Target, a DUF4404 family protein from Desulfobacterales: MLKHTLEKIETKIKYSPNIPKDKKKEYFELLNELNADINELSKTQKETAESIKGFTKISAHEATRDQIDPNLVRISLEGLSSSVKELHASYPKLVNTVNSICSFLSKIGI

Starting binder, a nanobody (VHH): DVQLQASGGGSVQAGGSLRLSCVASQNISSFDAMGWYRQVPGSQRERVALIVSKYADYAGSVEGRFTISRDNAKNSIYLQMNNLKPEDSAVYYCRALDDDYYWGQGTQVTVSS

Here is the predicted structure of the unmutated complex.
């Protein structure tokens, strides 16, 4: 589950050179919120939940690396947007959280 | 330790086809993503294809000609390369991603005109 990755990522966010100090808590809170949303989705749409989880893990690992791979960042964010396209009606909270993460990473130049 | 073994490279004339295979030493369902990259000597490795769950992403230069696929039962991913061009000549590398990034050994693809 994404929870295990988030435990490892928390330390990486704290020491990340790419995320502004005043934005680190916001990013981690968005990731935690998404984890809860993914857990709910997985009860009814397991494959979609796994895709969102995979793209989220890729984006989080890239956002916290010293040398970011901009192609992996782009692919992961495009994958997140694509994966939630059909979920607006059924899981509006999850879609909003994904959009917030994508917007957040875009605003900080990742 | 994750081990990735790429194979299936070789020489082919332009317009031909090759199928690359990458076998992992552990269950590939545990990776968040797997993919293929390629490198010409003196250049950086470039993305060819990436697969995350059922979603595939391709570099524009290969879209429509290459297909990535996954077979969890064989712990393998594949790259079907059709309508090959001389500019596709490179060493092709398998890559896997979880909390860490892993590279396989390369396999040479040579396309002659």
């Amino acid at each position: 589950m994404l929870k295990h990755t988030l435990e490892k990522i928390e330390t990486k966010i704290k020491y990340s050179p790419n995320i502004p100090k005043d934005k680190k808590k916001e990013y981690f809170e968005l990731l935690n919120e998404l984890n809860a949303d993914i857990n709910e989705l997985s009860k009814t749409q397991k494959e979609t939940a796994e895709s969102i989880k995979g793209f989220t893990k890729i984006s989080a690992h890239e956002a916290t690396r010293d040398q970011i791979d901009p192609n992996l960042v782009r692919i992961s964010l495009e994958g997140l947007s694509s994966s939630v396209k059909e979920l607006h009606a059924s899981y509006p909270k999850l879609v909003n959280t994904v959009n917030s993460i994508c917007s957040f990473l875009s605003k900080i130049g990742i | 330790d994750v081990q990735l073994q790429a194979s299936g490279g070789g020489s082919v004339q332009a317009g031909g086809s090759l199928r690359l295979s990458c076998v992992a030493s552990q269950n590939i369902s545990s990776f968040d993503a797997m993919g293929w990259y390629r490198q010409v000597p003196g250049s950086q490795r470039e993305r060819v294809a990436l697969i995350v769950s059922k979603y595939a992403d391709y570099a524009g230069s290969v879209e429509g000609r290459f297909t990535i696929s996954r077979d969890n039962a064989k712990n393998s991913i594949y790259l079907q390369m059709n309508n090959l061009k001389p500019e596709d000549s490179a060493v092709y590398y398998c890559r896997a991603l979880d909390d860490d990034y892993y590279w396989g050994q390369g396999t040479q693809v040579t396309v002659s005109s």

The site is mostly helical. Target Phe55, Ile58, Leu72 and Ile75 offer nonpolar surface, alongside the small Ser51 and Gly54 and polar or charged residues such as Lys8, Lys12, Lys57, His61, Glu62 and Glu78. Numbering is sequential along each chain and follows no antibody scheme.

All structures and changes in binding are computational predictions, not measurements. Each mutant is made from, and compared with, the best design so far, called the parent.

## Mutant 1: L50S

L50S, in CDR2, is disfavored by the calculation. Binder Leu50 rests against target Ile75, whereas serine only grazes Ile75 and Leu72. Binder Ser53 also loses its hydrogen bond to target Ser51. New contacts elsewhere apparently fail to compensate, and leucine stays.

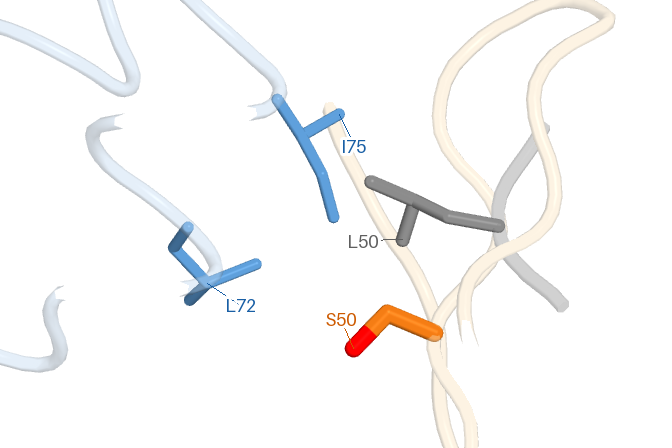
L50S beside target Leu72 and Ile75, with the old side chain gray, the new one orange and target residues blue. The close-ups each come from a single predicted structure, whose polar contacts are dashed; some don't hold up in repeat predictions, and the text doesn't count them.

## Mutant 2: D32H, S53A, D57N

Together, D32H, S53A and D57N give a predicted gain and are carried forward. In CDR1, His32 still touches target Lys57 but gives up the aspartate's salt bridge. In CDR2, Ala53 loses a hydrogen bond to target Ser51 while packing against Ser51 and Glu50. Binder Asn57 keeps contact with target Ile75 and removes a negative charge near Glu78, plausibly easing repulsion. This mutant cannot separate the three contributions.

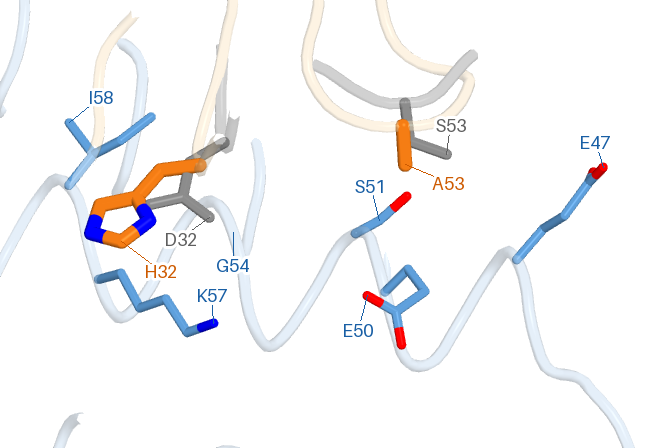
D32H and S53A with target Glu50, Ser51, Gly54 and Lys57.

## Mutant 3: K54V, Y55R, Y101G

Combining K54V, Y55R and Y101G brings a large predicted loss, with no reliable binding pose. In the parent, Tyr55 lies against target Ser51, Phe55 and Ser83, and binder Tyr101 hydrogen-bonds to target His61 and Glu62. Removing both rings probably matters more than replacing the peripheral binder Lys54.

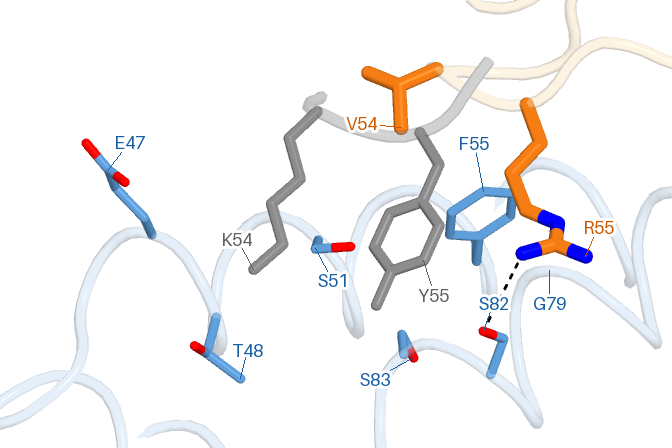
Y55R and K54V with target Glu47, Ser51, Phe55 and Ser83.

## Mutant 4: H32F

With H32F the modelled interface improves, and this mutant becomes the parent. Histidine packs only against target Lys57, while phenylalanine also reaches Ile58 and His61. The larger, nonpolar ring seems better able to cover this stretch of helix.

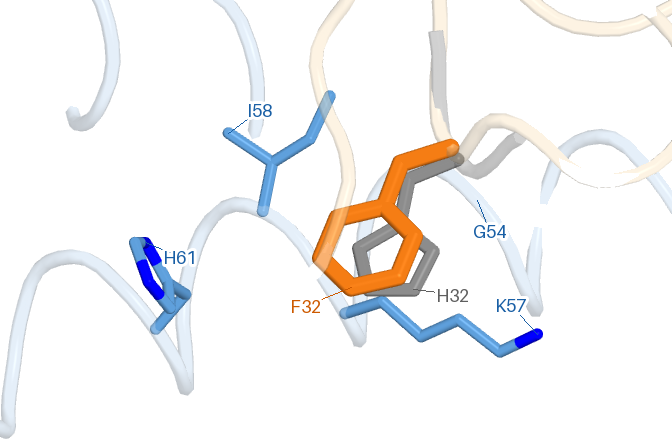
H32F with target Lys57, Ile58 and His61.

## Mutant 5: A56I

A56I, in CDR2, is strongly disfavored by the calculation. Neither side chain makes a persistent target contact. Binder Val52 gains contact with target Ile58 and binder Tyr55 loses target Ser82, but these shifts do not explain so large an effect.

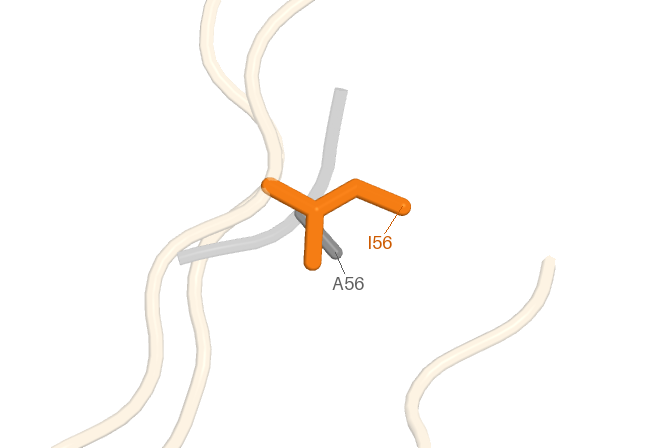
A56I, with the old binder laid onto the new pose and no target residue near enough to draw.

## Mutant 6: F32E

F32E decreases predicted affinity. Glutamate forms a salt bridge with target Lys57 and touches Lys53 and Gly54, but gives up the ring's contacts with Ile58 and His61. Charge pairing appears to be worth less here than aromatic packing.

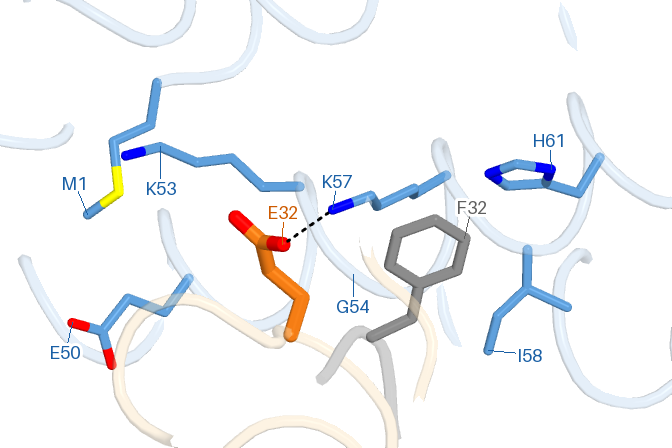
F32E with target Lys53, Gly54, Lys57, Ile58 and His61.

## Mutant 7: F32L

F32L produces a large predicted loss. The binder can no longer be placed with confidence, so leucine's contacts are unknown. Hydrophobicity alone seems insufficient, and the flat ring may be what fits target Lys57, Ile58 and His61.

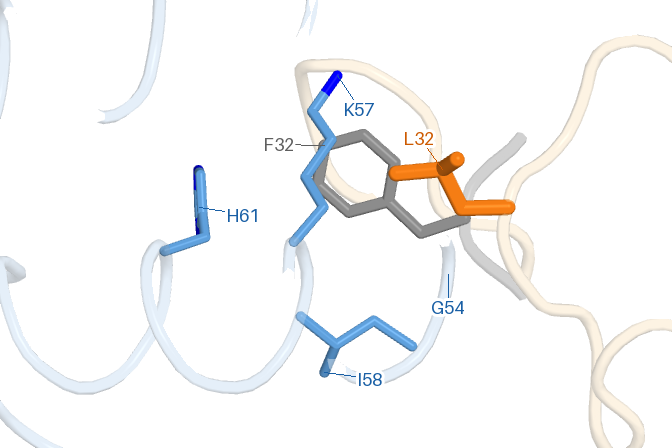
F32L with target Lys57, Ile58 and His61.

## Mutant 8: Y55G

With Y55G, predicted affinity decreases sharply and no dependable pose remains. Binder Tyr55 covers target Phe55, Gly79 and Ser82 in the parent. Glycine removes that side chain and makes the backbone more flexible, either of which could undermine the fit of CDR2.

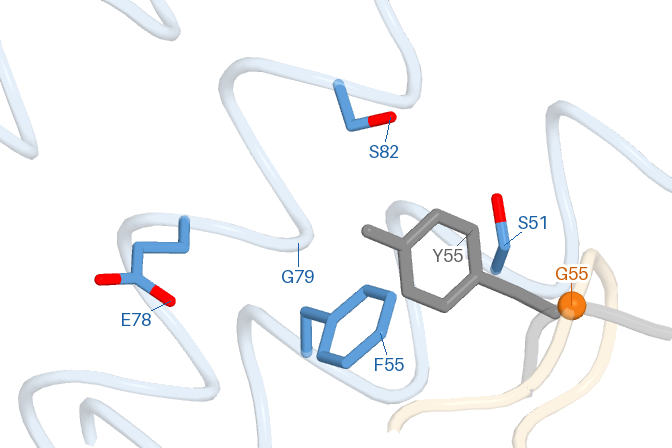
Y55G laid onto the parent's pose, with target Phe55, Gly79 and Ser82.

## Mutant 9: A53D, N57F, R95M

A53D, N57F and R95M are together heavily disfavored by the calculation, leaving the pose uncertain. Binder Asp53 would bring negative charge toward target Glu50, and binder Phe57 might crowd target Ile75. The original Arg95, in CDR3, only brushes target Asp69 and Leu72. No single edit can be blamed.

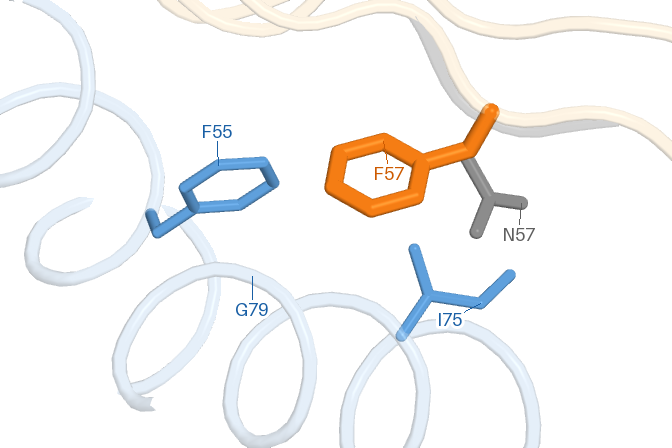
N57F laid onto the parent's pose, with target Phe55, Ile75 and Gly79.

## Mutant 10: F32I, K54H, D99P

Under F32I, K54H and D99P, the modelled interface deteriorates markedly. Binder Ile32 touches target Lys57 and Ile58 but misses His61, while binder His54 preserves contact with target Glu47. In CDR3, Pro99 retains a backbone hydrogen bond to target His61 but loses the salt bridge to Lys8. Both losses may contribute, as may reduced packing by binder Ala53 and Leu97.

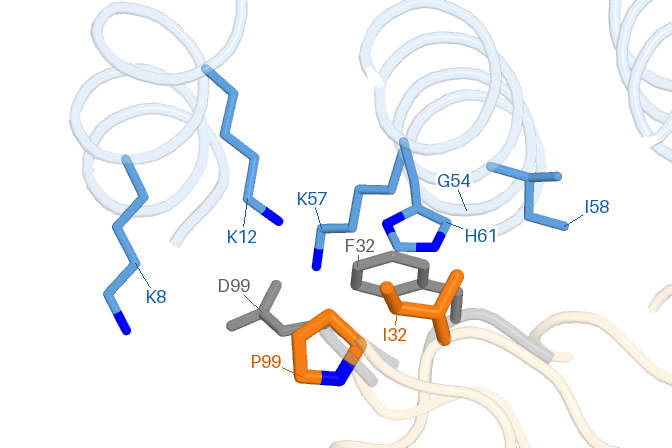
F32I and D99P with target Lys8, Lys57, Ile58 and His61.

## Mutant 11: V52K, A53G, D99E

V52K, A53G and D99E cause a large predicted loss, and no convincing complex emerges. Binder Val52 sits against target Ser51, Gly54 and Phe55, where a long, charged lysine may not fit. The other edits alter residues that contact target Glu50, Ser51 and Lys8, so the cause is unresolved.

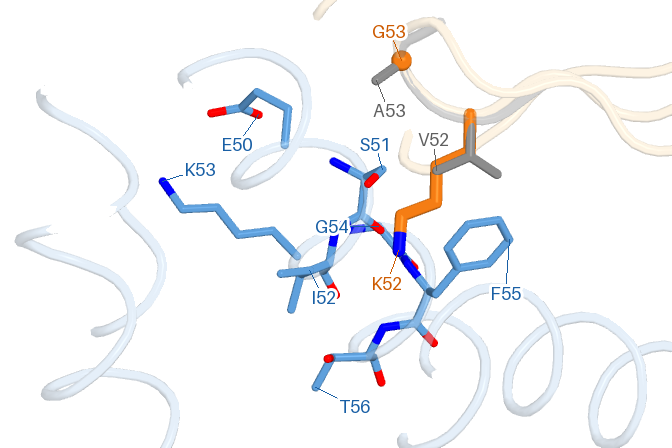
V52K and A53G laid onto the parent's pose, with target Glu50, Ser51, Gly54 and Phe55.

## Mutant 12: K54L, Y101I

Pairing K54L with Y101I greatly decreases predicted affinity and leaves no trustworthy pose. The parent's Tyr101 hydrogen-bonds to target His61 and Glu62 and lies against Arg65 and Leu72. Isoleucine has neither its ring nor its hydroxyl, a likely cost, although replacing binder Lys54 beside target Glu47 may also matter.

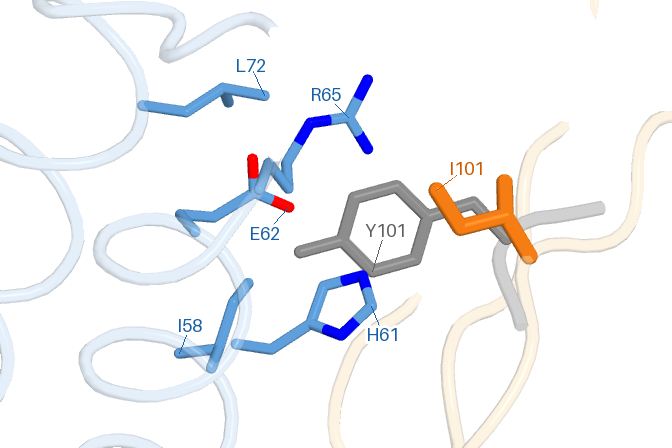
Y101I with target His61, Glu62, Arg65 and Leu72.

## Mutant 13: F32Y, L50W, V52W

F32Y, L50W and V52W together give a steep predicted loss, without a well-defined pose. All three enlarge binder side chains. Crowding is plausible, especially where binder Val52 meets the target helix at Gly54, but the edits are not tested separately.

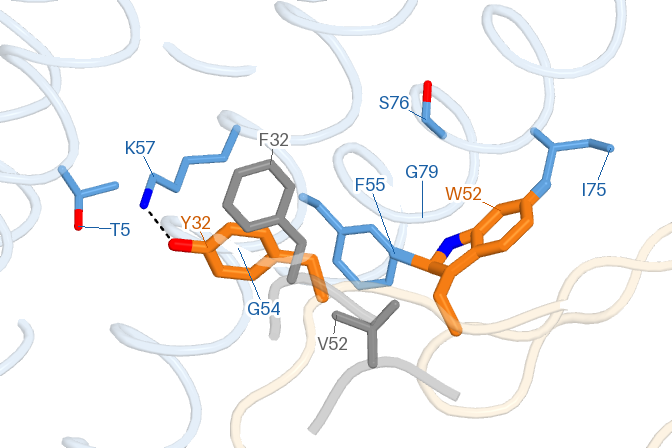
V52W and F32Y with target Gly54, Phe55, Lys57 and Ile75.

## Mutant 14: F32D, A53G, A56I

With F32D, A53G and A56I, the modelled interface deteriorates. Binder Asp32 forms salt bridges with target Lys53 and Lys57 but does not reach Ile58 or His61. Binder Gly53 scarcely meets target Ser51, and binder Leu97 and Tyr101 both lose target Leu72. Again, added polar contacts do not seem to repay lost packing. Binder Ile56 makes no lasting contact, and the loss is milder than with A56I alone, suggesting that its effect depends on context.

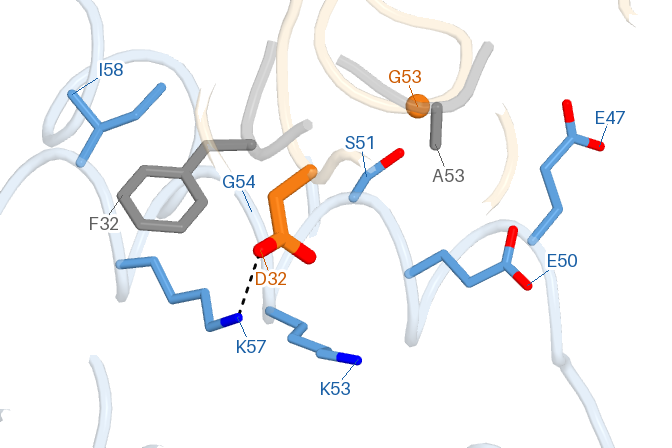
F32D and A53G with target Ser51, Lys53, Gly54 and Lys57.

## Mutant 15: F32M, D99F, Y101S

The set F32M, D99F and Y101S is strongly disfavored by the calculation. Binder Met32 touches only target Lys57. Binder Phe99 trades a salt bridge and a backbone hydrogen bond for packing against target Lys8, Ile9 and Lys12. Binder Ser101 keeps none of the tyrosine's contacts, so the cost may be spread across CDR1 and CDR3.

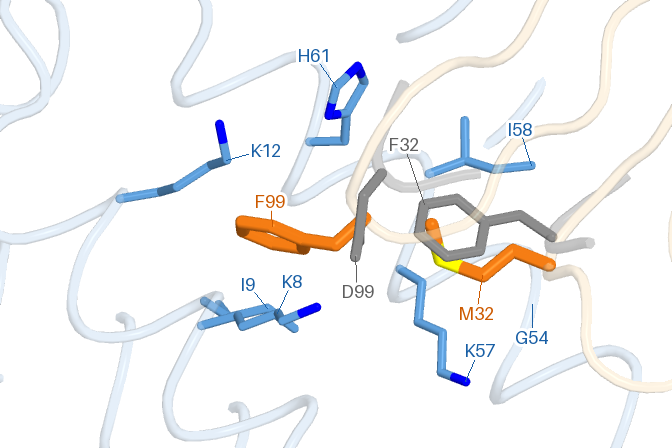
D99F and F32M with target Lys8, Ile9, Lys12 and Lys57.

## Mutant 16: F32L, V52A

F32L with V52A yields a large predicted loss and an unresolved pose. F32L does this by itself, so the effect of trimming binder Val52 against target Ser51, Gly54 and Phe55 cannot be read.

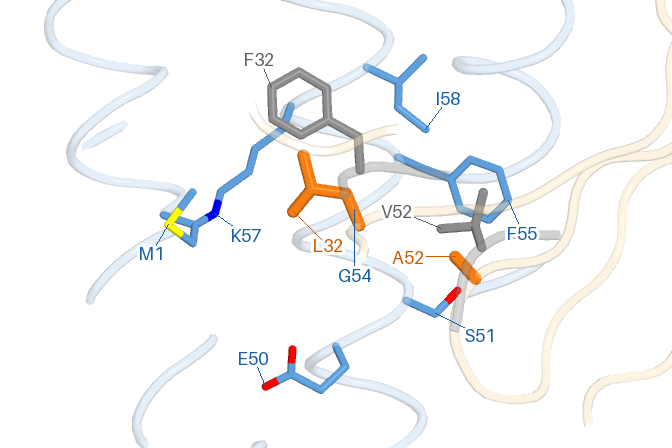
F32L and V52A with target Ser51, Gly54, Phe55, Lys57 and Ile58.

## Mutant 17: N57D

N57D, which restores the starting residue, decreases predicted affinity. Aspartate keeps contact with target Ile75 and gains a salt bridge to Arg74, but returns negative charge to the vicinity of Glu78. Binder Tyr101 also loses target Arg65. Repulsion may outweigh the new charge pair, and the binder retains Asn57.

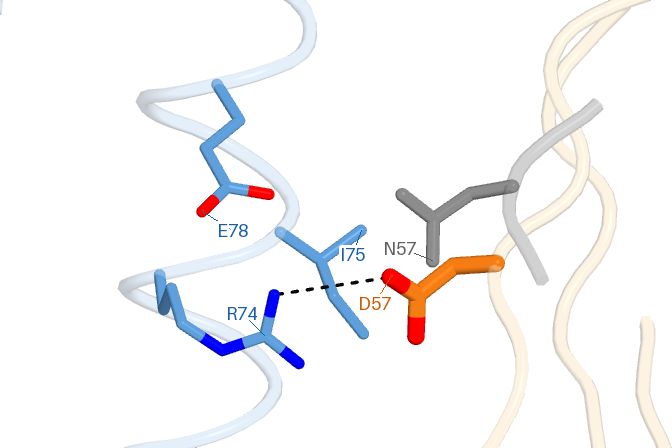
N57D with target Arg74, Ile75 and Glu78.

## Mutant 18: F31L, D99E

F31L and D99E together increase predicted affinity, and both are kept. Binder position 31 has no stable target contact before or after. The longer Glu99 forms a salt bridge with target Lys12, replacing the aspartate's bridge to Lys8 and backbone hydrogen bond to His61. The new pairing may suit CDR3 better, or leucine may act indirectly through CDR1; the contacts do not settle this.

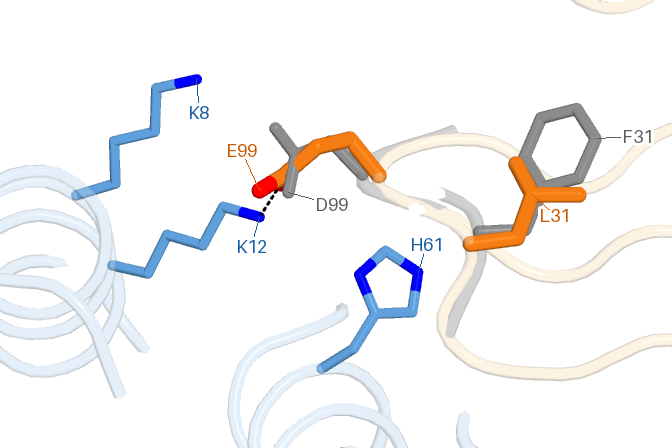
D99E and F31L with target Lys8, Lys12 and His61.

## The resulting design

Mutant 18 is the best overall, with a large predicted gain over the start. It carries F31L, D32F, S53A, D57N and D99E, and its interface is modelled with confidence.

Final sequence: DVQLQASGGGSVQAGGSLRLSCVASQNISSLFAMGWYRQVPGSQRERVALIVAKYANYAGSVEGRFTISRDNAKNSIYLQMNNLKPEDSAVYYCRALDEDYYWGQGTQVTVSS

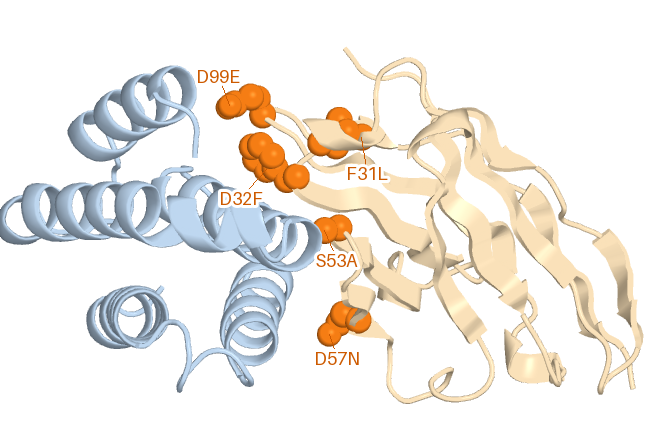
The whole final complex, with the target pale blue, the binder pale orange and side chains that differ from the start as orange spheres.

## What this target wants from a binder

The predictions favor aromatic packing along the target helices. Single edits support binder Phe32 against target Lys57 and Ile58, and binder Tyr55 against target Phe55. Binder Tyr101, which hydrogen-bonds to target Glu62 and touches His61 and Leu72, also appears important, though it is changed only in combinations.

Around these rings, the favored binder has compact Val52 and Ala53 near target Ser51, a nonpolar Leu50, and neutral Asn57 against target Ile75, near Glu78. Its unedited Leu97 covers target Ile58 and Leu72. Binder Lys54 meets target Glu47, and an acidic side chain at binder position 99 pairs with target Lys8 or Lys12, although neither position is tested alone.

On the binder, the calculation disfavors glutamate or leucine at 32, serine at 50, glycine at 55, isoleucine at 56 and aspartate at 57. Combined edits also caution against bulk or charge at 52 and 53. A new salt bridge is not predicted to pay when it sacrifices ring packing or brings like charges together.